A binder for the IolC protein of the Terrabacteria group faced a problem of mixed chemistry. The site lay on helices where aliphatic side chains stood among aspartate, glutamate and threonine. Covering the nonpolar parts of such a surface is generally favorable, but it also takes water from the neighboring polar groups, which then need new partners.

The target, possibly a single domain of the protein, had this sequence: MTAVALPDIADLDRAVDDLTDALIATTDAAETSTDGSWYIESTVEELRAALAEVASRGRAVGVPASLLAGTSRAWQAGQVELIQISGQITDNLISWLAIHPEKAA

The starting design was a minibinder of 85 residues: SFSEREMQEVVIIVKRKARSGGLSAEELYELLVETAEESGYEDLAEFFRNLVKRDPRAKEVLEEIAENYDRLSAFEIMERIKKFA

In silico complex, binder last:
């Protein structure tokens, strides 16, 4: 019998928090007339990394692929598209996590 | 105080309650307040209760959200509303 490793929902939950933080930072950078282009690039790089982590952990705990749609395009997405993808992914996963409470772990 | 994740969660619940079509800005306002209260997020509920009182432009934002409800993610709705926090 293959033991099903209990998915670490807490790790996914933390990854979603990190993604939300990165998304807010990128959105704030997009709204300001900041003169630090490295800062804008840094927020986008961190957003991509956070999104990749959420996608990886979501797959590991059985999040349906439809709720992770767009994550494969994120690597090449520009800032605007990346923000849109990330917003939808956070919606999907916050909703999914509300149905799958940590007490199941 | 309240977090962005609390607001996004409340908006997600509101979107489920208010399916497609027919949503008015007043219905949206009432659902936001009611859902925040039901979720136990009292600081967020207070924010929503005072939203239009603090800045009358919030009414126009709620109207735009209600008109575009099916096209906006809950994150996008939250981002528009939290500007008044």
């Amino acid at each position: 019998m293959t033991a099903v490793a209990l998915p670490d929902i807490a790790d996914l939950d933390r990854a979603v928090d990190d993604l939300t933080d990165a998304l807010i930072a990128t959105t704030d950078a997009a709204e300001t007339s900041t003169d630090g282009s490295w800062y804008i690039e840094s927020t986008v790089e961190e957003l991509r990394a956070a999104l990749a982590e959420v996608a990886s952990r979501g797959r590991a705990v059985g999040v349906p692929a439809s709720l992770l749609a767009g994550t494969s395009r994120a690597w090449q997405a520009g800032q605007v598209e990346l923000i849109q993808i990330s917003g939808q992914i956070t919606d999907n996963l916050i909703s999914w996590l509300a149905i799958h409470p940590e007490k199941a772990a | 105080s309240f977090s962005e994740r609390e607001m996004q969660e409340v908006v997600i619940i509101v979107k489920r309650k208010a399916r497609s079509g027919g949503l008015s800005a007043e219905e949206l306002y009432e659902l936001l307040v009611e859902t925040a209260e039901e979720s136990g997020y009292e600081d967020l509920a207070e924010f929503f209760r005072n939203l239009v009182k603090r800045d009358p432009r919030a009414k126009e934002v709620l109207e735009e959200i209600a008109e575009n409800y099916d096209r906006l993610s809950a994150f996008e709705i939250m981002e528009r509303i939290k500007k008044f926090a």

Every structure and binding outcome described here was computed, and none was measured.

The binder met the site with two helices. From helix 1, E4 rested on target I24, while R5 formed salt bridges with target D13 and D17. Binder Q8 hydrogen-bonded to target T90 and D91, I12 lay against target D91 and I94, and R16 hydrogen-bonded to target S95. From helix 5, F75 covered target L23 and G87, and the backbone of A74 and F75 hydrogen-bonded to target D91. Binder K83 paired with target E31, which also lay near binder E79.

At each step a script made substitutions in the baseline, the best design up to that point. All substituted positions belong to the binder.

The first step, Q8→R, was predicted to destabilize binding. Glutamine had hydrogen-bonded to target T90 and D91 while leaning on I94, and with arginine the binder could not be placed reliably. A positive charge might seem suited to a nearby aspartate, but the longer side chain probably could not reproduce the amide's geometry. The starting design remained the baseline.

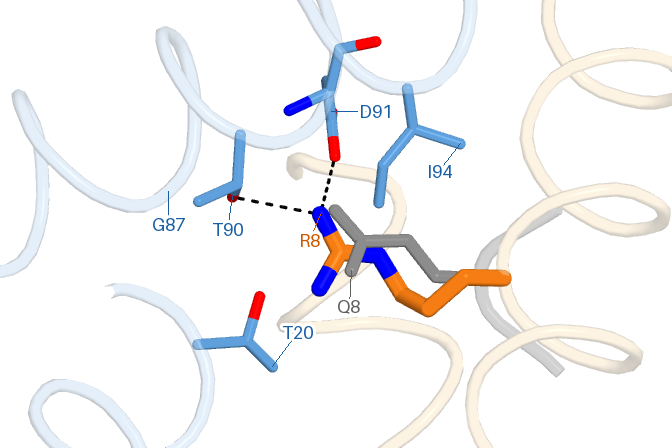
Q8→R beside target T90, D91 and I94, with the old side chain gray, the new one orange and target residues blue. These views use one predicted model apiece and draw its polar contacts as dashes; only those that persist from model to model count as bonds in the text.

Next to the baseline, the E9→D/F75→L variant was predicted to bind far worse. Binder E9 had only grazed target I94, whereas F75 had covered target L23 and G87. The variant found no dependable binding mode and was dropped. Loss of the broad aromatic face seemed the likelier cause, although the two substitutions were not separated.

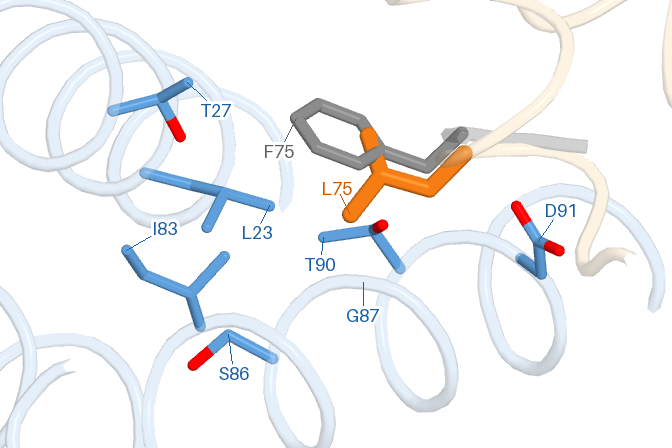
F75→L, overlaid on the earlier pose, near target L23, G87 and D91.

With E9→M/K82→Y, the modelled grip on the target was far looser than before. Both original residues were peripheral, E9 brushing target I94 and K82 brushing target I24, yet no convincing complex formed without them. Such faint contacts did not explain so large a loss.

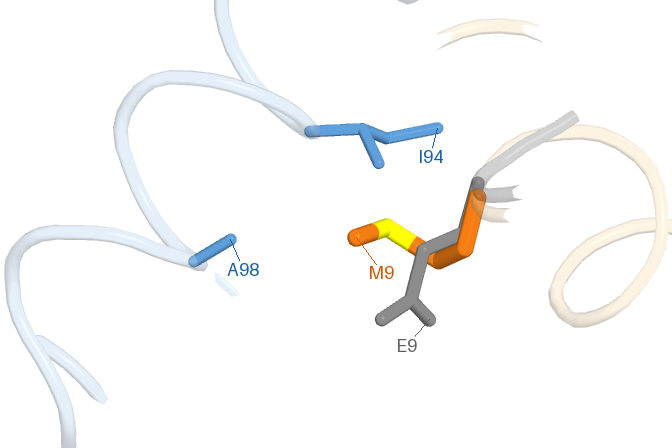
E9→M, overlaid on the earlier pose, near target I94 and A98.

As for F75→R, the binder ended up with far weaker predicted binding. Its position on the target became uncertain once the ring over target L23 and G87 was gone. Guanidinium is costly to remove from water, and this nonpolar patch presumably offered little in return.

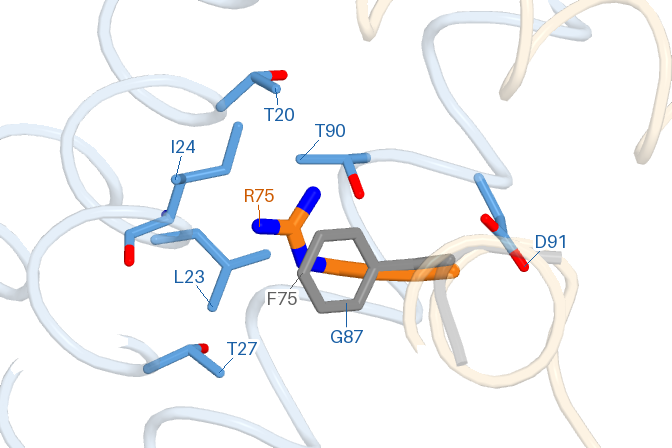
F75→R, overlaid on the earlier pose, among target L23, I24, G87 and D91.

The next step, E4→D/E76→M, was computed to stabilize binding and became the baseline. Aspartate rested on target I24 as glutamate had, and position 76 made no lasting contact with the target in either form. The contacts at these positions left the gain unexplained, and neither substitution could be credited alone.

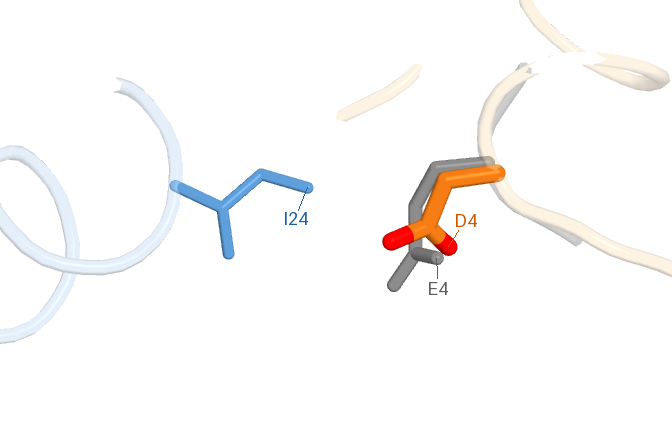
E4→D beside target I24.

Compared with this new baseline, D4→R/Q8→W was expected to bind far worse. Binder D4 had touched target I24, and Q8 had bonded to target T90 and D91; the variant had no well-defined placement. A bulky indole was probably a poor replacement for the amide, though the charge reversal at position 4 may have contributed.

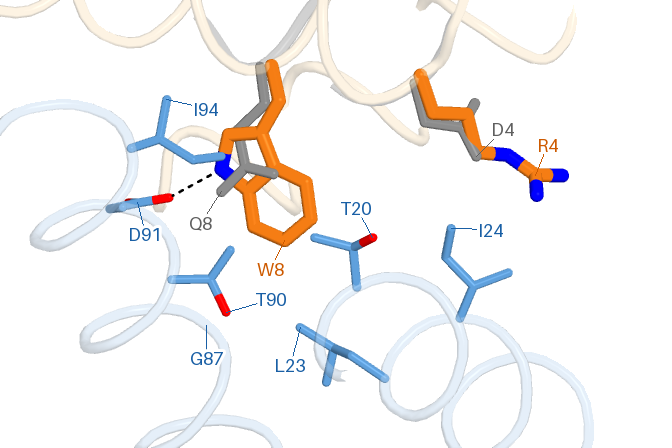
D4→R/Q8→W with target I24, T90, D91 and I94.

The F75→W variant's predicted hold was much looser than the baseline's. Phenylalanine by now lay against target I24 as well as L23 and G87, and tryptophan yielded no trustworthy arrangement. Aromatic character alone was apparently insufficient, perhaps because the larger ring disturbed the adjacent backbone hydrogen bond to target D91.

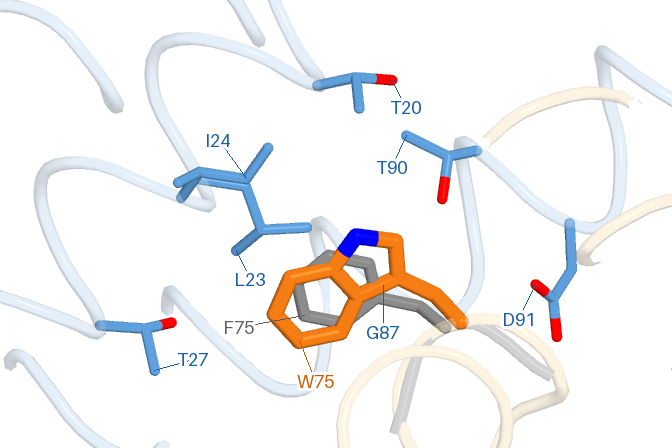
F75→W among target L23, I24, G87 and D91.

With K82→R, the binder came out binding better in the prediction, and the substitution was kept. Lysine had scarcely reached target I24, whereas arginine settled against it, and binder F75 gained a contact with target T27. Arginine preserves the charge while adding reach and a flat end group, which may have seated helix 5 more snugly.

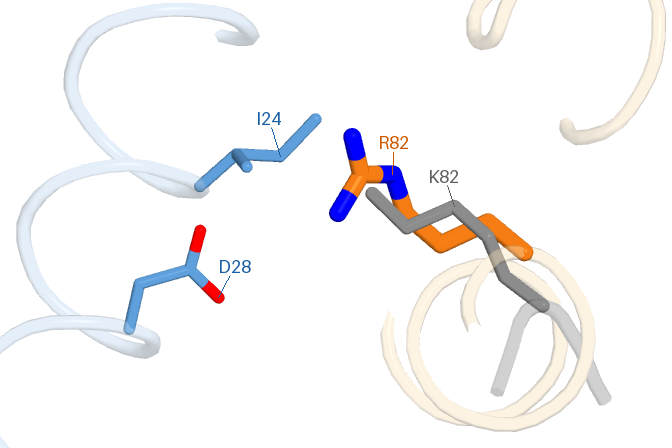
K82→R near target I24 and D28.

For R5→A/E79→L, the computed verdict was strongly destabilizing. Arginine had formed salt bridges with target D13 and D17, bonded to the D13 backbone and lain against I94; alanine kept none of this. Leucine at 79 removed a negative charge near target D28 and E31 and touched T27. That looked helpful in itself, so the loss of R5 probably dominated. Neither substitution was retained.

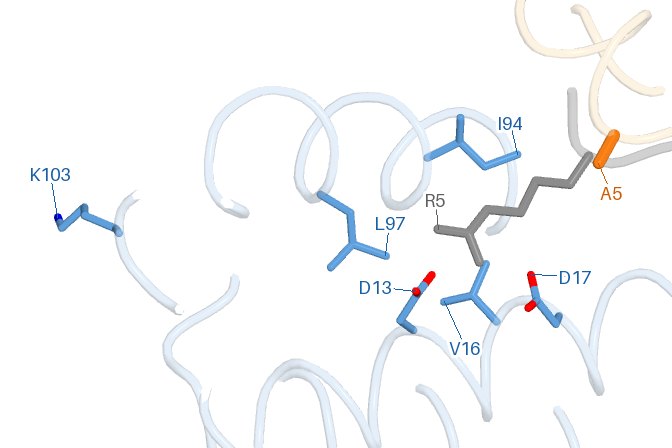
R5→A with target D13, D17 and I94.

Set against the baseline, Q8→V was predicted to bind far worse. No reliable complex emerged, and valine's side chain could not have supplied glutamine's hydrogen bonds to target T90 and D91. Together with the arginine and tryptophan variants, this suggested that position 8 needed both a polar group and a particular length.

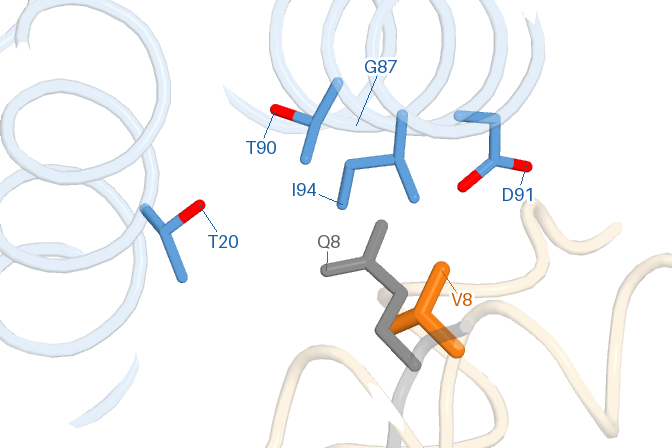
Q8→V beside target T90, D91 and I94.

The modelled grip of R82→L was far looser than before. Leucine failed to sustain arginine's contact with target I24, and elsewhere binder R5 ceased to pack against target D17. Although leucine is a natural partner for isoleucine, it may have been too short here, and it offered no positive charge to the nearby target acids.

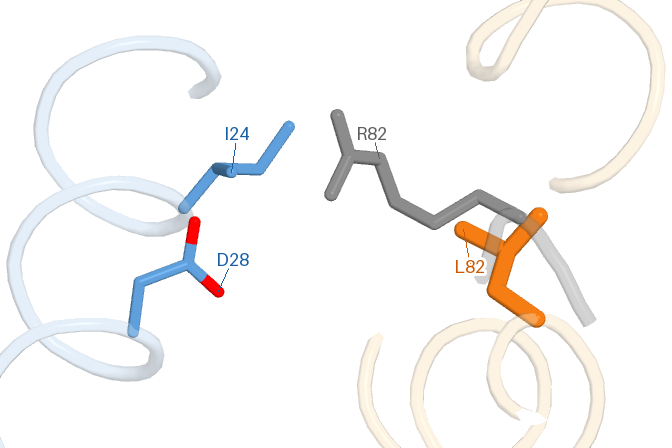
R82→L near target I24 and D28.

In the case of F75→L/R82→W, the binder was left with much poorer predicted binding. F75 had spanned target L23, I24, T27 and G87, with R82 also on target I24, and the variant could not be positioned with confidence. Both new residues were hydrophobic, suggesting that shape or charge mattered too, but their shares of the loss were unknown.

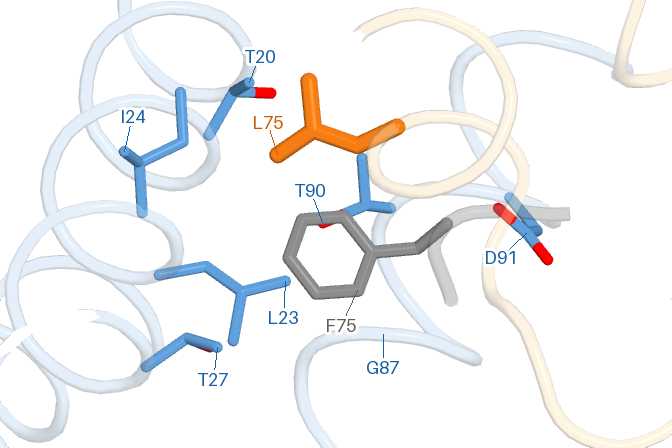
F75→L among target L23, I24, T27 and G87.

The substitution E9→Y was predicted to be stabilizing and entered the baseline. Glutamate had by this stage come to rest on target I94; tyrosine kept that contact and extended it to A98, one helical turn along. A ring probably suited these nonpolar side chains better than a carboxylate did. The earlier aspartate and methionine at position 9 had come with other substitutions, so neither had tested it alone.

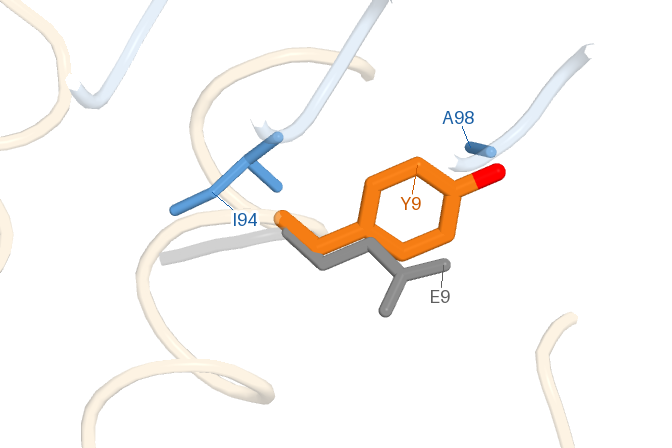
E9→Y beside target I94 and A98.

Relative to that baseline, I12→K/S73→Y bound far worse in the model. Binder I12 had covered target D91 and I94, while S73, in a loop, had only skimmed target Q88 and D91. The variant's binding mode was unresolved. Either a partly buried lysine or a bulky tyrosine could have upset the hydrogen bonds around target D91.

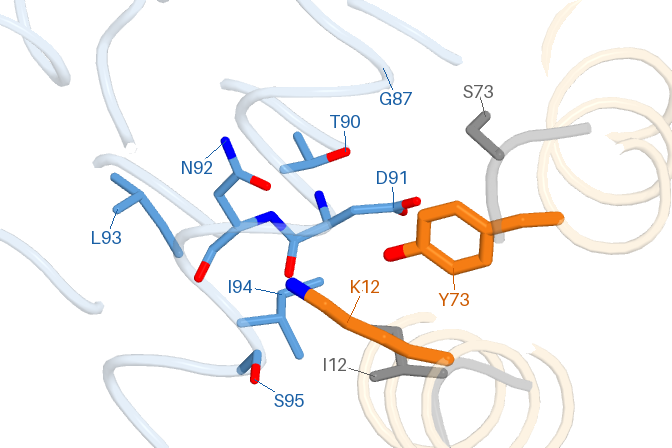
I12→K/S73→Y, overlaid on the earlier pose, near target G87, D91, I94 and S95.

The F75→N variant was expected to hold the target far more loosely. No credible complex replaced the one in which phenylalanine covered target L23, I24, T27 and G87. A small polar amide presumably could not fill that space. With arginine and tryptophan also disfavored, the patch appeared to select for both size and nonpolar character.

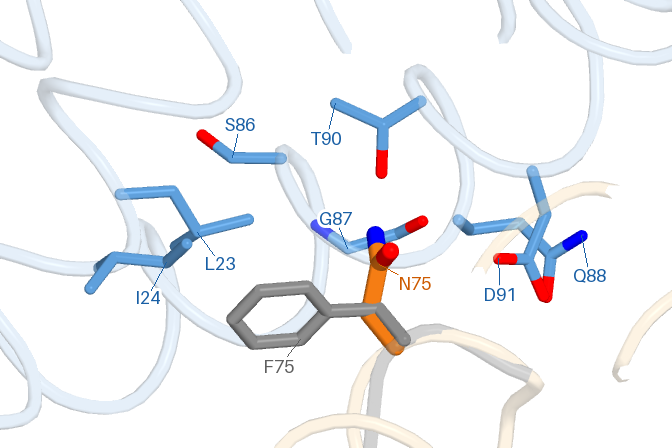
F75→N, overlaid on the earlier pose, among target L23, I24, G87 and D91.

As for D4→E/E79→Q, predicted binding ended up better, and both substitutions were carried forward. Position 4 returned to glutamate and still touched target I24. Binder E79 had sat near the like charges of target D28 and E31, whereas glutamine hydrogen-bonded to D28 and lay against T27. Binder K83 also gained a salt bridge to target D28. Trading repulsion for a hydrogen bond was a plausible explanation, although E79→Q was never tried alone.

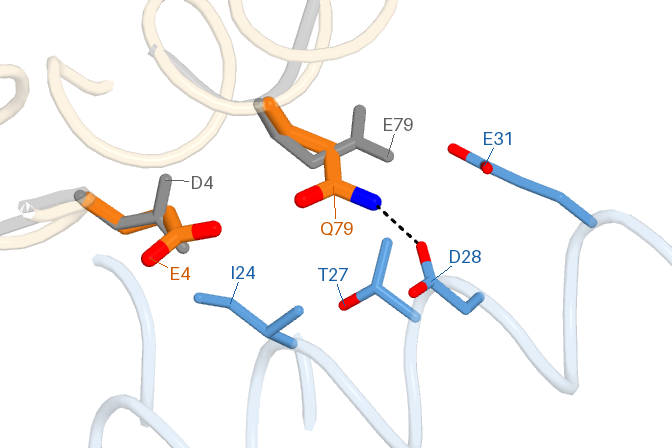
D4→E/E79→Q with target I24, T27, D28 and E31.

The pair I12→V/S73→D was computed to destabilize binding and was set aside. Valine, one carbon smaller than isoleucine, stayed on target D91 but lost I94. Aspartate at 73 brought a negative charge close to target D91, which serine had merely brushed. Thinner packing, repulsion or both could have accounted for the decline.

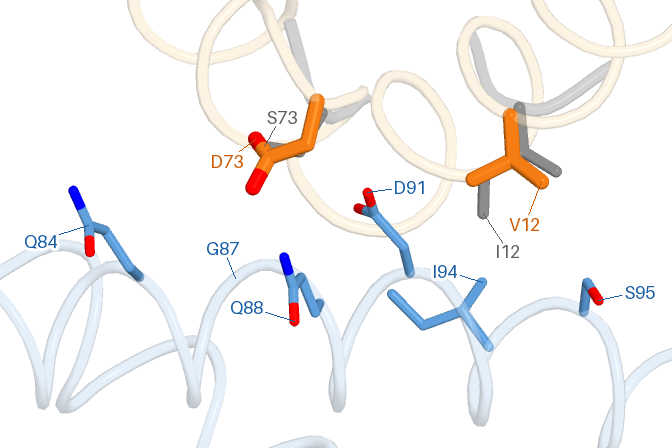
I12→V/S73→D near target Q88, D91 and I94.

The best design overall therefore carried E9→Y/E76→M/E79→Q/K82→R, with position 4 back at its original glutamate. It was predicted to bind far better than the starting design, and its interface was modelled with confidence. In that complex, binder R82 formed a salt bridge with target D28, and binder M78 lay against target I24.

Its sequence was: SFSEREMQYVVIIVKRKARSGGLSAEELYELLVETAEESGYEDLAEFFRNLVKRDPRAKEVLEEIAENYDRLSAFMIMQRIRKFA

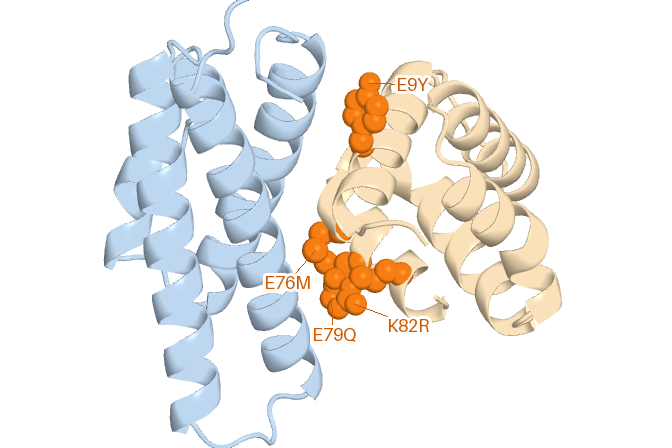
The whole final complex, with the target pale blue, the binder pale orange and side chains that differ from the start as orange spheres.

Taken together, the predictions favored a binder that covered the target's nonpolar patches while giving its acids partners. The core was binder F75, a phenyl ring over target L23, I24, T27 and G87, together with binder Q8, a neutral amide bonded to target T90 and D91. The binder backbone at 74 and 75 also bonded to that aspartate. Around target I94, the preferred binder residues were isoleucine at 12 and, at 9, a tyrosine that reached target A98.

On the acidic flanks, the predictions favored long cationic side chains: binder R5 facing target D13 and D17, R82 facing target D28, and K83 facing target D28 and E31, with a neutral amide nearby at 79. The evidence for binder positions 5, 12, 73 and 79 came only from paired substitutions, and that for 83 from contacts alone. The choices to avoid, by these predictions, were changing the size or polarity of binder Q8 or F75, replacing the arginines at 5 and 82 with nonpolar residues, shortening or charging I12, and placing a carboxylate at 73 or 79 beside the target's own.